# Mutating a nanobody against a Bacillus GNAT acetyltransferase

The surface covered by this nanobody was a largely hydrophobic patch of β-strands and adjoining loops on a Bacillus GNAT-family acetyltransferase. CDR2 lay along a strand near the target's C-terminus, while CDR3 covered the neighboring side chains. All structures and binding effects described here were computed, not measured.

Target: MYFCECLNDSNLPSTPIHETIKLASLDDIERIMKLRSDIAEFPAANESEKMLRQAIETNTGRTYYIEKDGAIIASSSTSAENSLSAMVVGVCTHPNHRGNGYASLILQKMIQDFTNEGRTLCLFYNNPAAGRIYKRLGFKDIGMWTMYR

Starting nanobody: QVQLQESGGGLVQAGGSLRLSCAASGRILDTYNVGWFRQAPGKEREFVATVLIGFGSIVYADFVKGRFTLSRDNAKNMVYLQMNSLKPEDTAVYYCGAAGLNSFGVRPGWVEYWGQGTQVTVSS

A model of the two together, with the target as the first chain:
Amino acid sequence: MYFCECLNDSNLPSTPIHETIKLASLDDIERIMKLRSDIAEFPAANESEKMLRQAIETNTGRTYYIEKDGAIIASSSTSAENSLSAMVVGVCTHPNHRGNGYASLILQKMIQDFTNEGRTLCLFYNNPAAGRIYKRLGFKDIGMWTMYR
Amino acid sequence: QVQLQESGGGLVQAGGSLRLSCAASGRILDTYNVGWFRQAPGKEREFVATVLIGFGSIVYADFVKGRFTLSRDNAKNMVYLQMNSLKPEDTAVYYCGAAGLNSFGVRPGWVEYWGQGTQVTVSS
């Protein structure tokens, strides 16, 4: 599995983002959890909801999302935000909306915001296809990881 | 208040092994990501390996994965770097560094506290 970082917005397209990317508040948690419940890779709902709520309440993580017809169809979050960096987590798109580049658009908005704040975005990935998307946006691999016990 | 002391460096032939140790003061291993960096003469200090406590992960620079293993002994406040299959290119002063839990500690500029370093020399 790879660890990568994005230091700036220099790889982003110059064209404006054509989707409305919203920043979640506590009122949006239920809709985010509904999106995640439709995606098999996510953990049990109770644990995910607690972590999402804590991140918003303590300002240690943000969640960006796209909605269609009142439903959240794609989202991405940060965790462990500090003055230097944040970890990108929870990148997902509803199965019925995949192939439209929504996750990439959300990540572009996140890179713009964190670059303007002088912060680095980091993430872990293992899927080479996901890695190509991240590298196109300006993420660079800086190491390999393993789980320690 | 934070103190780090490296040991275990020395001269070794290519293909050999060394185990570096970093002794940490107090409860630093509970509150900092402690990792290893190295600096060859005339070069900038570069990331080798670190723990990311908040994520339960150890990250290795691409050039050392598979040859080096970072481990910890919290009871003894020690961080180790087991270095196997050493190459002459691994010759450097090795430093342990402590970065706050809200920093990932993979860049030298994010390290808050440094040890004094231990020399590793790998002969051909």
């Amino acid at each position: 599995m790879y660890f990568c970082e994005c230091l700036n917005d220099s790889n982003l397209p110059s064209t404006p983002i054509h989707e409305t990317i919203k920043l979640a508040s506590l009122d949006d948690i239920e809709r985010i959890m509904k999106l995640r419940s439709d995606i098999a890779e996510f953990p049990a709902a109770n644990e995910s909801e607690k972590m999402l709520r804590q991140a918003i309440e303590t300002n240690t993580g943000r969640t960006y999302y796209i909605e269609k017809d009142g439903a959240i169809i794609a989202s991405s979050s940060t965790s462990a935000e500090n003055s230097l960096s944040a970890m990108v987590v929870g990148v997902c798109t509803h199965p019925n909306h995949r192939g439209n580049g929504y996750a990439s658009l959300i990540l572009q908005k996140m890179i713009q915001d964190f670059t303007n704040e002088g912060r680095t975005l980091c993430l872990f990935y293992n899927n080479p296809a996901a890695g190509r998307i991240y590298k196109r946006l300006g993420f660079k691999d800086i190491g390999m990881w393993t789980m320690y016990r | 208040q934070v103190q780090l002391q490296e040991s275990g460096g020395g001269l070794v032939q290519a293909g050999g092994s060394l185990r570096l140790s970093c002794a940490a003061s107090g409860r630093i291993l509970d509150t900092y990501n402690v990792g290893w960096f190295r600096q060859a003469p005339g070069k900038e200090r570069e990331f080798v390996a670190t723990v990311l406590i908040g994520f339960g992960s150890i990250v290795y620079a691409d050039f050392v994965k598979g040859r080096f293993t970072l481990s910890r002994d919290n009871a003894k406040n020690m961080v180790y770097l087991q270095m196997n299959s050493l190459k002459p290119e691994d010759t450097a002063v090795y430093y342990c560094g402590a970065a706050g839990l809200n920093s990932f500690g993979v860049r030298p500029g994010w390290v808050e506290y440094w040890g004094q370093g231990t020399q590793v020399t790998v002969s051909s």

Numbering is sequential along each chain, with no antibody scheme. Every mutation was in the nanobody, and each variant was made from and compared with the running best.

## S57I

S57I came out behind in the prediction. Ser57 in CDR2 had rested against target Trp145, but with the larger, hydrophobic isoleucine no reliable pose emerged to explain the loss.

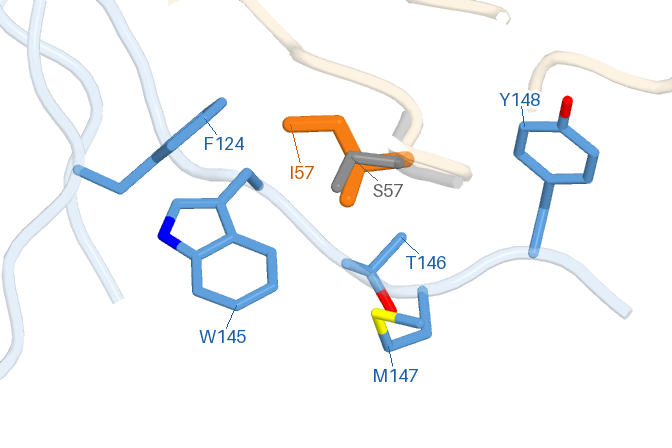
S57I near target Phe124 and Trp145, with the old side chain gray, the new one orange and target residues blue, as in all close-ups. These views use one predicted model apiece and draw its polar contacts as dashes; a bond that most other predictions lack is treated as absent in the text.

## V59Y

V59Y gave a large predicted loss. Val59 in CDR2 had sat against target Phe3, Phe124 and Gly143. The variant could not be placed confidently, perhaps because tyrosine was too bulky for that space.

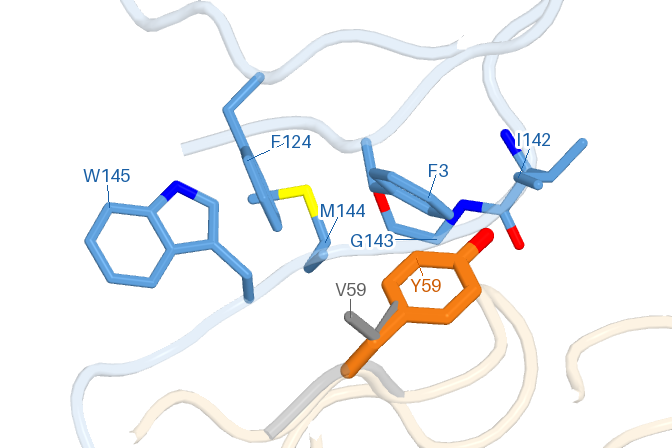
V59Y laid onto the earlier design's pose, near target Phe3, Phe124 and Gly143.

## I28T, S57I and E112D

Together, I28T, S57I and E112D were expected to make a much stronger binder, which became the running best. Ile57 kept the contact with target Trp145 and added Phe124, while nanobody Leu52 and Val59 lost Phe124, and Val59 also lost Gly143. Framework Arg72 settled against target Tyr148.

Neither position 28 in CDR1 nor 112 in CDR3 touched the target steadily, before or after. Since S57I alone had fallen behind, the gain belonged to the combination, and the contacts did not explain why.

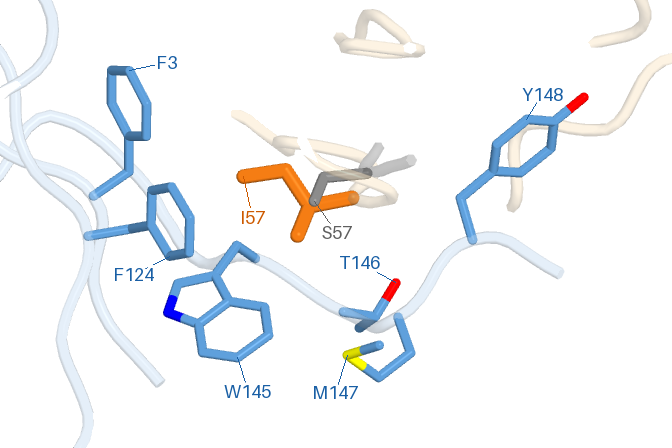
S57I among target Phe3, Phe124 and Trp145.

## F55E

F55E was expected to be a much weaker binder. Phe55 in CDR2 had nestled against target Ala80, Met87 and Phe124. Glutamate left the pose unresolved, plausibly because a charge is costly to bury among nonpolar groups.

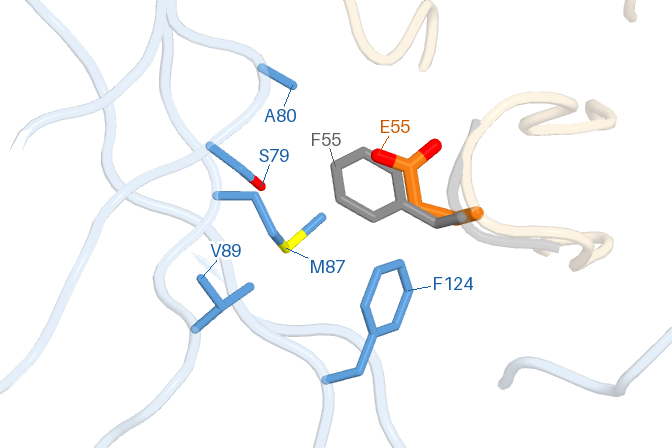
F55E near target Ala80, Met87 and Phe124.

## F55L

F55L also fell far behind in the prediction. Leucine kept target Met87 and reached Phe3, but gave up Ala80 and Phe124. Elsewhere, nanobody Phe104 lost Ala80 and Val106 lost Phe3, while Phe47 gained Ile142 and Ser103 gained Leu84. Hydrophobicity alone apparently could not replace the ring.

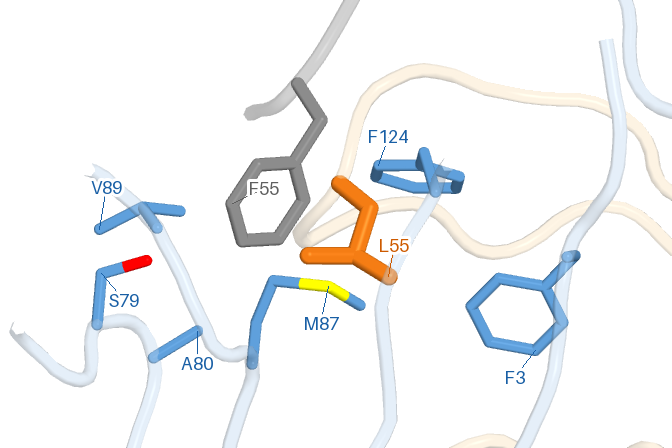
F55L near target Phe3, Ala80, Met87 and Phe124.

## F55R

A large predicted loss followed F55R, with no dependable pose. The target residues that had met Phe55 (Ala80, Met87 and Phe124) offered no acidic partner, so arginine probably suited them no better than glutamate.

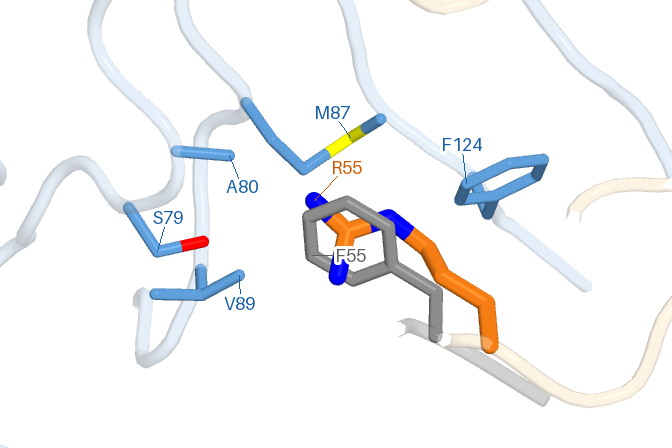
F55R beside target Ala80, Met87 and Phe124.

## V51I, R107L and G109S

V51I, R107L and G109S came out far behind in the prediction, and their placement was uncertain. Val51 in CDR2 had touched target Tyr148. In CDR3, Arg107 had formed a salt bridge with target Glu5, and Gly109 had grazed Leu84. Leucine cannot form that bridge, but the other mutations may have contributed too.

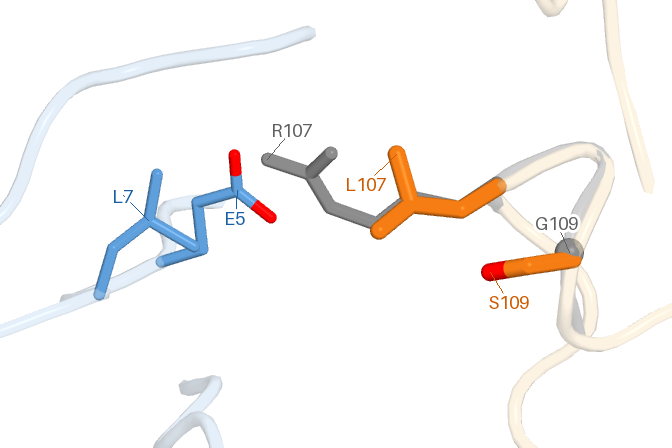
R107L and G109S laid onto the earlier design's pose, with target Glu5 and Leu7.

## N102Y

N102Y was expected to be a weaker binder. This CDR3 position kept its backbone hydrogen bond to target Asn82, and the tyrosine added contact with Ala80. However, nanobody Arg72 lost its hydrogen bond to target Tyr148, a distant cost that may have outweighed the new packing.

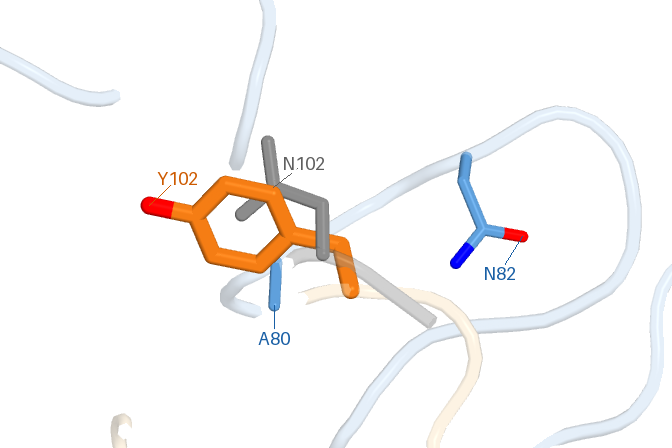
N102Y beside target Ala80 and Asn82.

## F55Y, G56H and I58T

The CDR2 mutations F55Y, G56H and I58T produced a large predicted loss and no trustworthy pose. Gly56 and Ile58 had made backbone hydrogen bonds to target Tyr148 and Thr146, respectively, and Ile58 also leaned on Tyr148. Replacing flexible glycine might have strained that pairing, though the added hydroxyl at 55 and the polar threonine at 58 were also suspects.

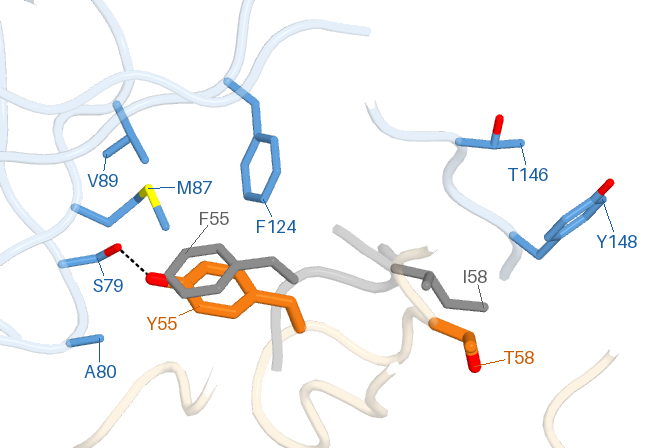
F55Y and I58T, with target Met87, Phe124, Thr146 and Tyr148.

## F104Y

F104Y was predicted to bind much more weakly, without a settled pose. Phe104 in CDR3 had fitted against target Ala80, Ser85, Ala86, Met87 and Cys122. Tyrosine adds only a hydroxyl, which suggested little room for extra length or polarity there.

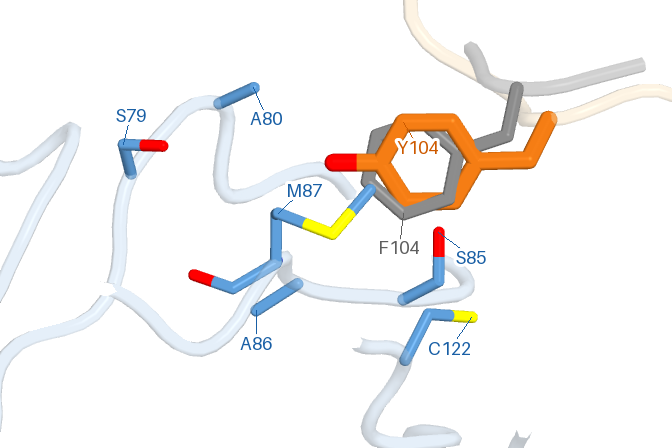
F104Y near target Ala80, Ser85, Met87 and Cys122.

## F104L

F104L came out ahead in the prediction and became the running best. Leucine kept target Met87 and Cys122 while letting go of Ala80, Ser85 and Ala86. The smaller hydrophobic side chain may have sat more comfortably, even though it touched less of the target.

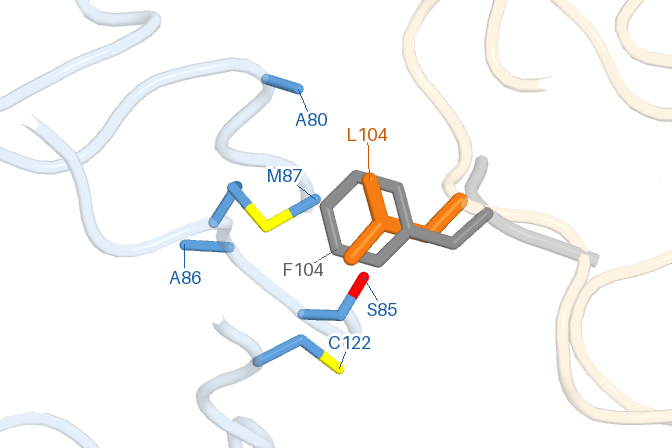
F104L next to target Met87 and Cys122.

## W110K

W110K brought a large predicted loss. Trp110 in CDR3 had spread across target Leu84, Ser85, Thr120 and Cys122. Lysine yielded no reliable pose, and its thin, charged chain was probably a poor substitute for the broad indole ring.

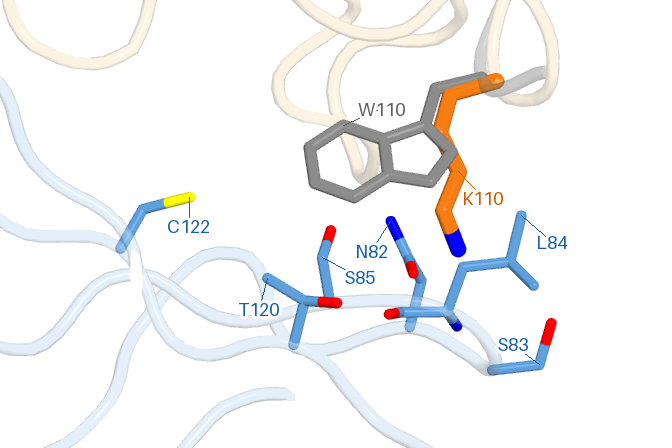
W110K laid onto the earlier design's pose, near target Leu84, Ser85, Thr120 and Cys122.

## N102H, L104Y and R107K

With N102H, L104Y and R107K, the nanobody was expected to be a far weaker binder and could not be positioned with confidence. These CDR3 residues had supplied a backbone bond to target Asn82, contact with Met87 and Cys122, and the Glu5 salt bridge, respectively. Tyrosine at 104 had already fared badly alone, so histidine and lysine could not be judged separately.

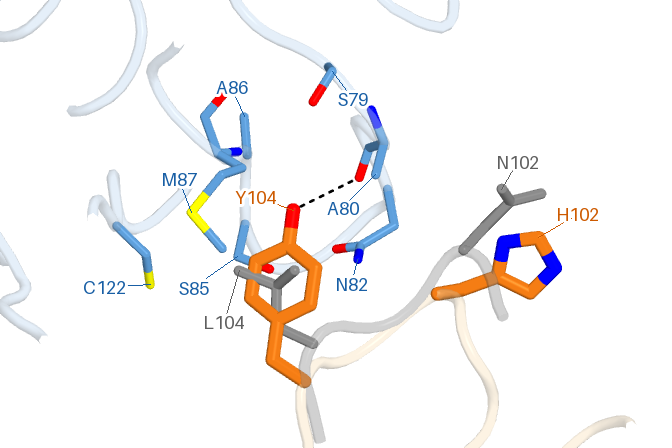
L104Y and N102H near target Asn82, Met87 and Cys122.

## F55M

F55M landed far behind in the prediction, its pose undetermined. In the running best, Phe55 touched target Ser79 as well as Ala80, Met87 and Phe124. Methionine is nonpolar but flexible, so this loss, like leucine's, suggested a preference for a flat, rigid ring.

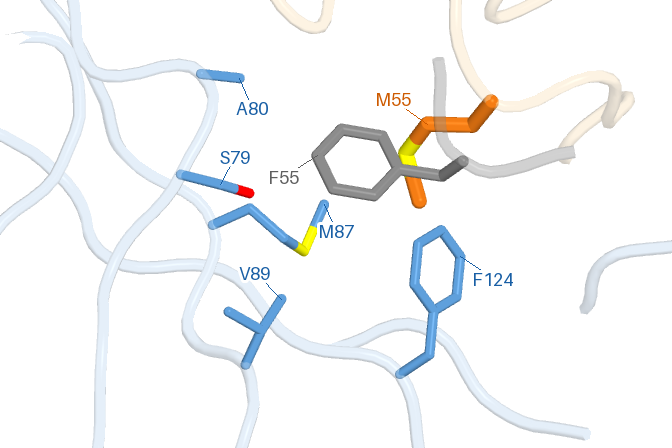
F55M among target Ser79, Ala80, Met87 and Phe124.

## F55N, V106D and W110S

The prediction for F55N, V106D and W110S was a large loss, with no credible pose. Val106 in CDR3 had touched target Phe3 and Ile142. Making it charged, while swapping the Phe55 and Trp110 rings for small polar groups, presumably removed too much hydrophobic surface, although no single mutation could be blamed.

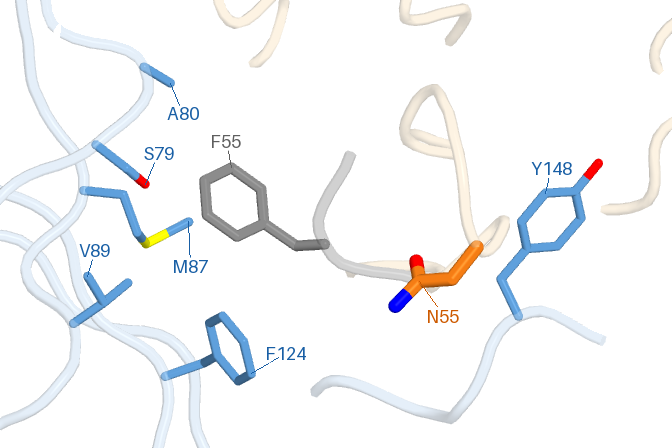
F55N laid onto the earlier design's pose, near target Ala80, Met87 and Phe124.

## I57V, S103T and L104I

I57V, S103T and L104I were expected to give a much weaker binder. Val57 kept target Phe124 and Trp145. In CDR3, Thr103 hydrogen-bonded to target Asn82, which serine had only brushed, and Ile104 added Phe3 and Ala86 to Met87 and Cys122. Nanobody Asn102 gained Ala80, while Leu52 lost Phe3. These mostly added contacts did not account for so large a loss.

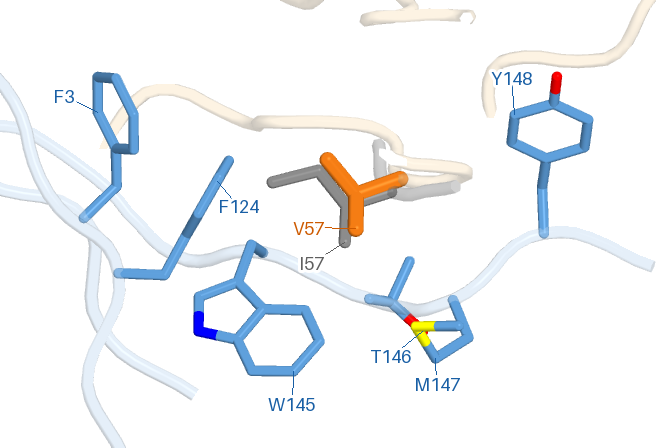
I57V near target Phe124 and Trp145.

## V51P, F55P and G56R

V51P, F55P and G56R finished far behind in the prediction, with no clear pose. Val51 and Gly56 had both engaged target Tyr148, and Phe55 had covered the patch around Met87. Proline restricts the backbone and lacks an amide hydrogen, so CDR2 may have been distorted as well as deprived of its ring and glycine.

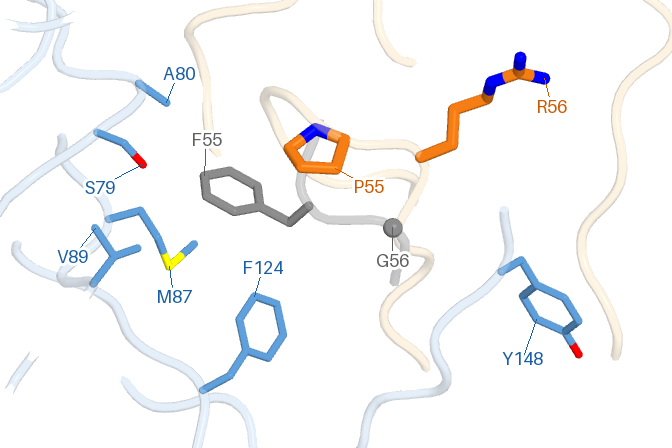
F55P and G56R, with target Met87, Phe124 and Tyr148.

## The overall best design

The best design carried I28T, S57I, F104L and E112D. It came out far ahead of the start in the prediction, with a moderately confident interface.

Final nanobody: QVQLQESGGGLVQAGGSLRLSCAASGRTLDTYNVGWFRQAPGKEREFVATVLIGFGIIVYADFVKGRFTLSRDNAKNMVYLQMNSLKPEDTAVYYCGAAGLNSLGVRPGWVDYWGQGTQVTVSS

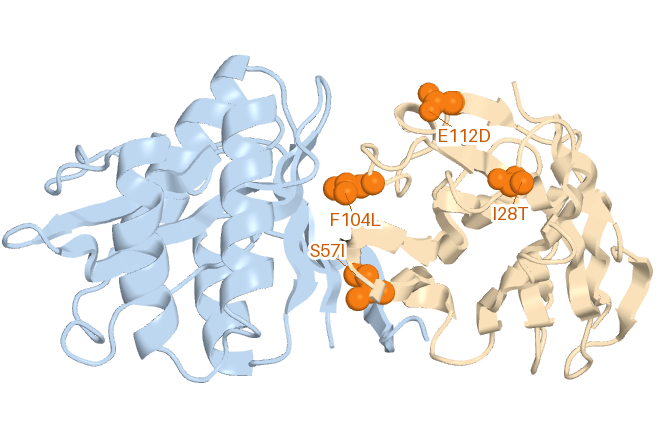
The whole final complex, with the target pale blue, the nanobody pale orange and side chains that differ from the start as orange spheres.

## What this target wants from a binder

The predictions favored backbone pairing along the target's C-terminal stretch, where nanobody Gly56, Ile58, Tyr60 and Asp62 bonded to target Tyr148, Thr146, Met144 and Ile142, respectively. Beside that, they favored phenylalanine at 55 against target Met87 and Phe124, and compact valine at 59 against Phe3. Isoleucine at 57 was favored only in company with I28T and E112D.

In CDR3, the preferred residues were leucine at 104 against target Met87 and Cys122, broad tryptophan at 110, and asparagine over tyrosine at 102. Nanobody Val106 and the Arg107 salt bridge to target Glu5 also remained, although neither was tested alone.

The predictions argued against charged or aliphatic replacements at 55, tyrosine at 59 or 104, and lysine at 110. They also gave reason to avoid adding contacts for their own sake, since a closer fit on paper could still come out behind.